# Mutations in a minibinder against UPF0291 protein IV66_GL000251

The target is UPF0291 protein IV66_GL000251 from Lactobacillales.

Target sequence: MDNGIPQNLIDRINELANKKKKTGLTEREQEEQKRLRSTYLSMFRESFRSQLEMTQVYDKKGKEVTPDKVKNIQRKRGLRDD

Starting binder: SDEELEKKVVNFAVKKLKELGVKTLDEVAESLTDIAIDVFKKEETLTIKEFKRYTKEVVKTLGGVVYAQNGGDPDVKVIFNGNWFNDN

A model of the two together, with the target as the first chain:
């Protein structure tokens, strides 16, 4: 499981991507690739947005300069207590 | 090469953000999400590991631009606290 995305979905997407790179895909495999990648992207959208909201930003001196709006989201989700 | 594709993805993301005139974190997050989805759709030979690596570099490169809109120094370091982009 990778960020709530099933590993077997990931493995099959990777297999088809590699096959396409090397030899190409059959028509059925191309249809499968499109379906699996669409499924992945629907899960990716939710996961990626959540990860962006957990970012911290630091200046060159190591001082945190994360915007307050981002900090507030983190507080609401219990990821920050300051 | 991977470096050439990475540069192409980053340049595309910078261009799209400049066109949108991004003003808020929500707008940037939505734009970065849409850009990542568009890259994945266009590059049908990407593995998930490669895809995650390229999106990580896009976010790192643009993190300074995003947070500078709050009057900060655009030369900042972005740290991800989640596991999404870590493959260590």
């Amino acid at each position: 499981m990778d960020n709530g995305i099933p590993q077997n979905l990931i493995d099959r997407i990777n297999e088809l991507a590699n096959k396409k790179k090397k030899t190409g895909l059959t028509e059925r495999e191309q249809e499968e690739q499109k379906r699996l990648r669409s499924t992945y992207l629907s899960m990716f959208r939710e996961s990626f947005r959540s990860q962006l909201e957990m970012t911290q930003v630091y200046d060159k001196k190591g001082k945190e300069v994360t915007p307050d709006k981002v900090k507030n989201i983190q507080r609401k989700r219990g990821l920050r207590d300051d | 090469s991977d470096e050439e594709l990475e540069k192409k993805v980053v340049n595309f993301a910078v261009k799209k953000l400049k066109e949108l005139g991004v003003k808020t974190l929500d707008e940037v997050a939505e734009s970065l999400t849409d850009i990542a989805i568009d890259v994945f759709k266009k590059e049908e030979t990407l593995t998930i590991k490669e895809f995650k690596r390229y999106t990580k570099e896009v976010v790192k490169t643009l993190g300074g631009v995003v947070y500078a809109q709050n009057g900060g120094d655009p030369d900042v370091k972005v740290i991800f606290n989640g596991n999404w982009f870590n493959d260590n």

Every structure and outcome here is a computed prediction, untested by experiment.

## Round 1: A29F and W84F

With A29F in helix 2 and W84F in the C-terminal loop, predicted binding is improved. Where A29 only grazed target L52, F29 lies against target R49, L52, E53 and V70. F84 gives up target I5 but keeps the tryptophan's other partners, including F44 and F48. The added nonpolar surface at position 29 plausibly helps, though neither mutation is tried alone. This design becomes the parent.

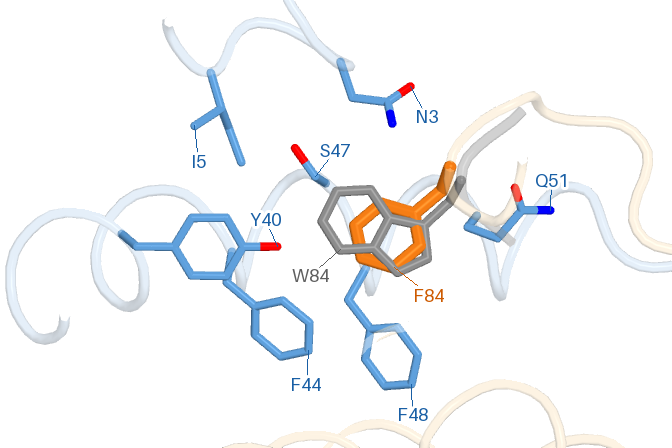
W84F, with the old side chain gray, the new one orange, and target residues including F44, F48 and Q51 blue. These views use one predicted model apiece and draw its polar contacts as dashes; the text counts only contacts that most of the models share.

## Round 2: I48M and F80H

Combining I48M in helix 3 with F80H in the strand gives a much poorer predicted binder. M48 still meets target I10, I13 and Y40, and H80 adds hydrogen bonds to target Q51, but binder N81, F84 and F85 each lose some packing. Methionine's flexibility or the cost of burying a polar histidine could be responsible.

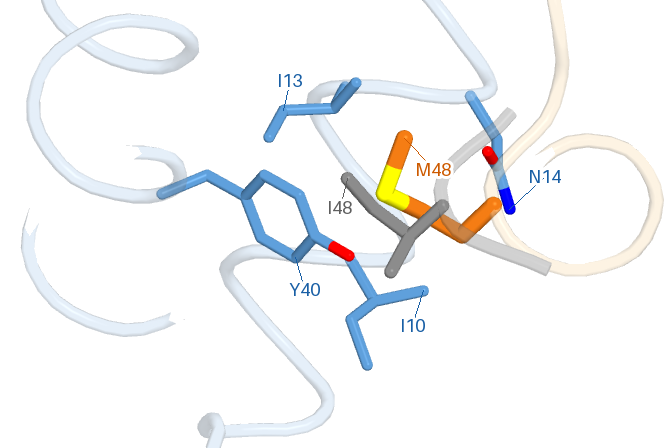
I48M among target I10, I13, N14 and Y40.

## Round 3: T47R

T47R, in the loop before helix 3, sharply reduces predicted binding. The threonine rested on target N14. The variant cannot be placed reliably on the target, so its contacts offer no explanation.

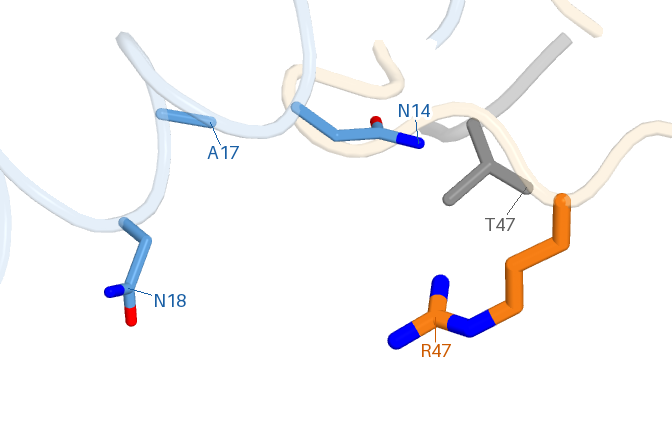
T47R with target N14, A17 and N18.

## Round 4: G82Y

The loop mutation G82Y leaves predicted binding essentially unchanged. The glycine lay at the fringe of target Q51 and M54, and the tyrosine finds no lasting partner despite its size. The parent is retained.

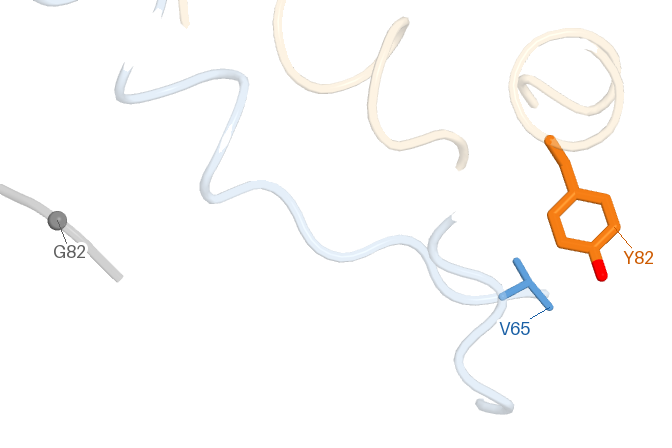
G82Y near target V65, with the old binder overlaid on the new pose.

## Round 5: T47Y and N88G

When T47Y is paired with N88G at the C terminus, the modelled interface deteriorates greatly. Y47 loses the contact with target N14, and G88 a marginal one with target D2. Salt bridges from binder E30 and E50 to target R49 and K21 also disappear. Together with round 3, this suggests that position 47 tolerates bulk poorly, perhaps because threonine caps the following helix.

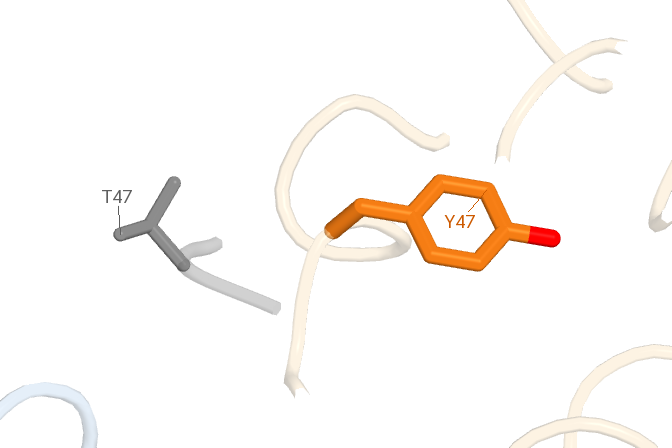
T47Y, with the old binder overlaid on the new pose and no target residue near enough to draw.

## Round 6: K41Q

K41Q, in helix 2, makes no appreciable difference to predicted binding and is set aside. Both side chains lean on target L41, so the lysine's charge appears dispensable.

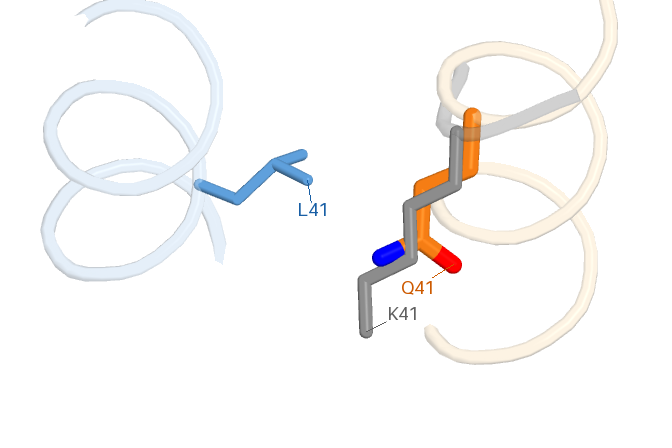
K41Q beside target L41.

## Round 7: E43F and D73G

The loop mutations E43F and D73G produce a far better predicted binder. Position 43 keeps its backbone hydrogen bond to target R37, while G73 surrenders a salt bridge with target K60. Elsewhere, binder L25 reaches target V65, and binder D26 engages target D68 and K69. The local contacts do not explain the gain, although a more flexible loop might let the binder settle differently. Both mutations enter the parent.

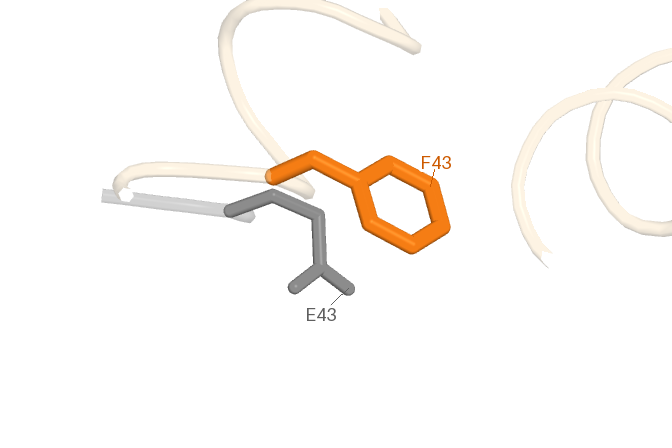
E43F, with no target residue close enough to show.

## Round 8: T33F and I37W

Predicted binding is reduced by T33F and I37W together, both in helix 2. F33 adds target F44 to its partners R45 and F48, but W37 and binder A36 lose touch with F44. The salt bridge from binder D34 to target R45 also breaks. The larger rings may disturb an already close fit.

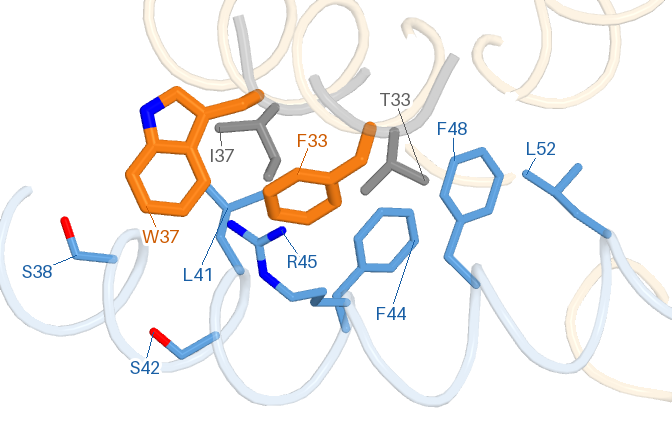
T33F and I37W facing target L41, F44, R45 and F48.

## Round 9: E30R and D75I

With E30R in helix 2 and D75I before the strand, predicted binding is about the same. R30 replaces a salt bridge to target K69 with a like-charge encounter. I75 trades a salt bridge to target K60 for nonpolar contact with target V57 and V65. Gains and losses may cancel, and neither mutation is kept.

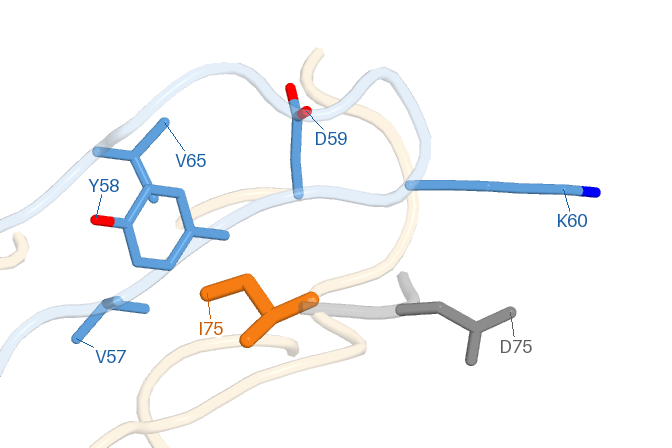
D75I with target V57, K60 and V65.

## Round 10: L32I

L32I, in helix 2, yields a comparable predicted binder, and the parent stands. Either isomer touches target L52, suggesting that side-chain branching matters little here.

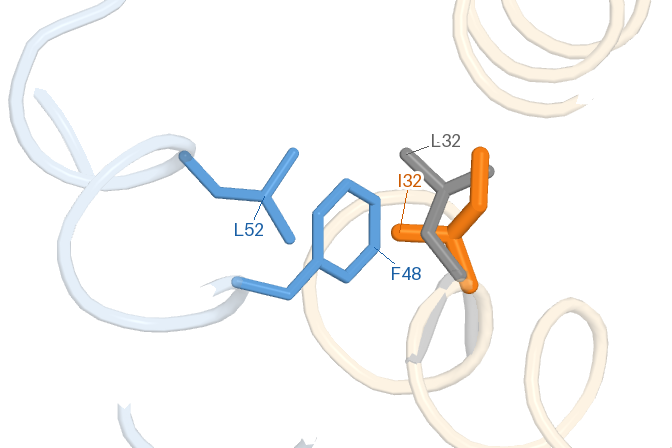
L32I next to target F48 and L52.

## Round 11: N83I

The modelled interface deteriorates with N83I in the C-terminal loop. The asparagine only brushed target N3 and Q51, and isoleucine makes no persistent contact. However, binder F80 loses its packing against target Q51, and binder N81 its backbone hydrogen bond to that residue. N83 may therefore support the loop's shape, since asparagine adopts turn conformations that isoleucine resists.

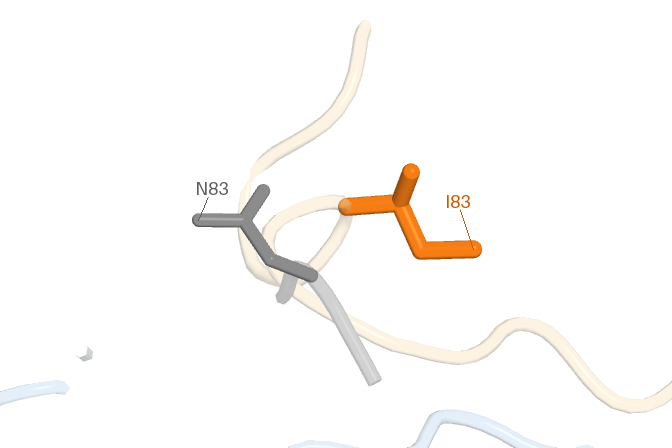
N83I, with the old binder superposed on the new pose and no target residue within drawing range.

## Round 12: G63Y

G63Y, in helix 3, improves predicted binding. The glycine had no stable partner, whereas the tyrosine reaches target V57 and P67. The ring probably covers a vacant nonpolar patch, and replacing glycine may also steady the helix. Y63 joins the parent.

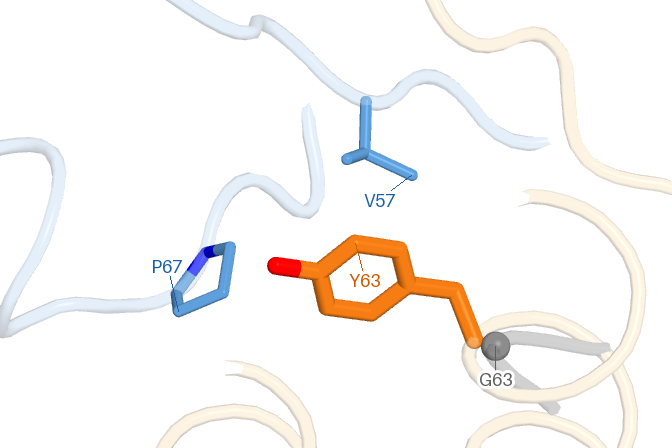
G63Y with target V57 and P67.

## Round 13: F29L and K52L

After F29L in helix 2 and K52L in helix 3, predicted binding is effectively unchanged. L29 holds target R49, L52, K69 and V70 but loses the ring's contacts with E53, P67 and I73. L52 of the binder forfeits a salt bridge to target D2 and a hydrogen bond to target N3. These lost contacts seem inessential, and the parent keeps F29 and K52.

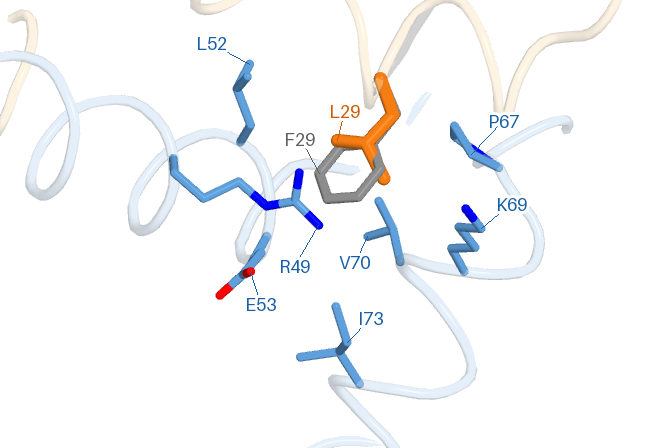
F29L amid target R49, L52, K69 and V70.

## Round 14: Y63F

Y63F gives a similar predicted binder. Phenylalanine covers target V57 and P67 just as tyrosine does, implying that the benefit in round 12 does not depend on the hydroxyl. Tyrosine stays in the parent.

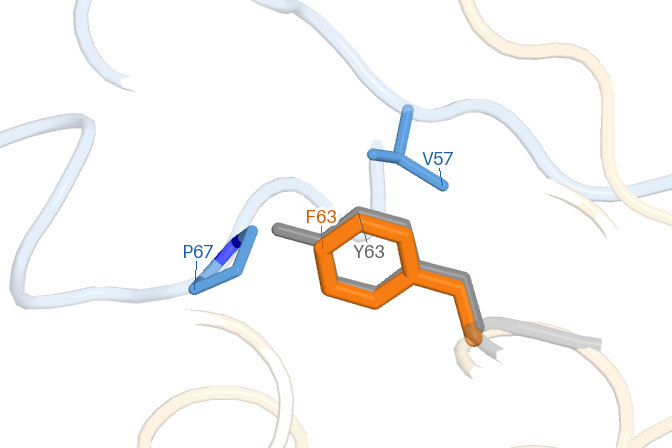
Y63F against target V57 and P67.

## Round 15: T33R and N88W

T33R in helix 2 and N88W at the terminus leave predicted binding level with the parent's, and neither is adopted. R33 keeps the packing on target R45 and F48 and forms a salt bridge with target E46, perhaps offset by repulsion from R45. W88 loses the hydrogen bond to target D2.

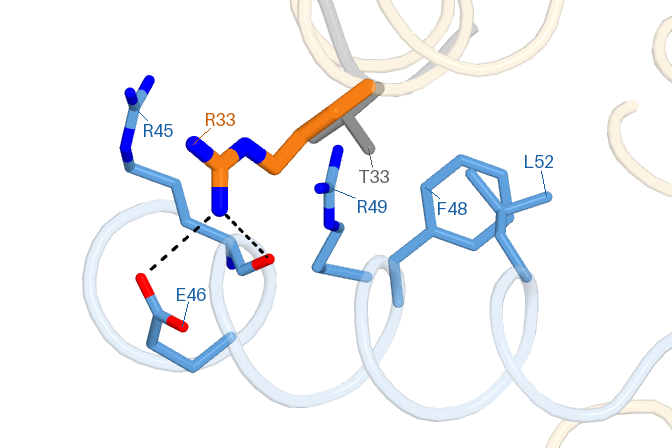
T33R with target R45, E46, F48 and R49.

## Round 16: T33W and E44W

T33W, together with E44W in the loop after helix 2, makes a poorer predicted binder. Both tryptophans touch more of the target, but W44 cannot keep the salt bridge to target K20. Binder D34 again parts from target R45, as in round 8. An aromatic ring at position 33 is a plausible common cause, though it is never tried alone.

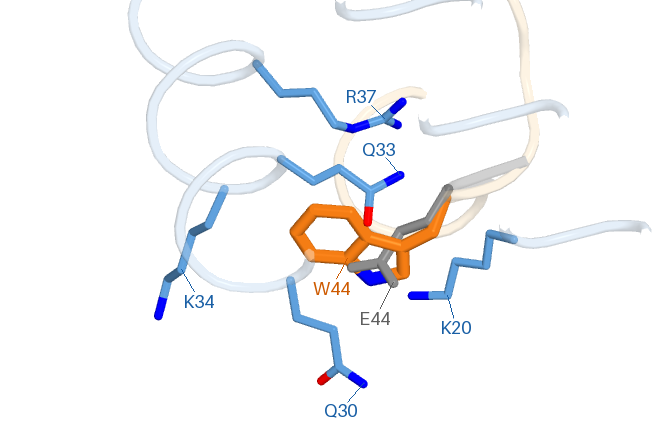
E44W alongside target K20, Q33, K34 and R37.

## Round 17: E44L and V59I

Predicted binding holds steady with E44L in the loop and V59I in helix 3, so the parent remains. I59 meets target F48 and L52, as valine did. L44 preserves the packing on target K20 and R37 and the backbone hydrogen bond to target Q33. The K20 salt bridge thus looks expendable, and its loss is unlikely to explain round 16.

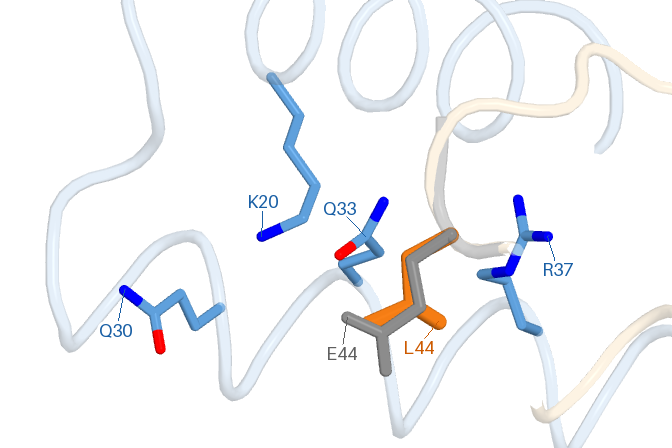
E44L alongside target K20, Q33 and R37.

## What the target wants from a binder

The best design carries A29F, E43F, G63Y, D73G and W84F, and is a far better predicted binder than the starting one.

Final binder: SDEELEKKVVNFAVKKLKELGVKTLDEVFESLTDIAIDVFKKFETLTIKEFKRYTKEVVKTLYGVVYAQNGGGPDVKVIFNGNFFNDN

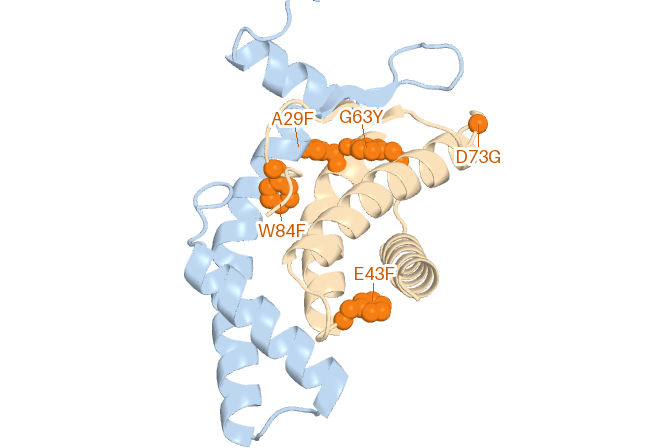
The final complex, with the target pale blue, the binder pale orange and the mutated side chains as orange spheres.

The predictions favor a broad nonpolar face. Binder A36, I37, F40, F51, V59, F84 and F85 cover target Y40, L41, F44 and F48, while binder I48 meets target I10 and I13. Phenylalanine or leucine suits binder position 29, beside target L52 and V70. An aromatic ring at position 63, over target V57 and P67, is the only gain traced to a single mutation.

Backbone hydrogen bonds align this face. Binder K77 and I79 pair with the target strand at Y58 and Q56, and binder positions 40, 43 and 44 hold target R37 and Q33. Several salt bridges appear optional, although the one from binder D34 to target R45 may be worth preserving.

The models favor keeping threonine at binder position 47 and asparagine at 83, despite their modest contacts. They disfavor bulk at 47, the I48M and F80H pair, and aromatic rings at 33 combined with tryptophan at 37 or 44. Added bulk seems most useful where it reaches uncovered nonpolar surface without displacing its neighbors.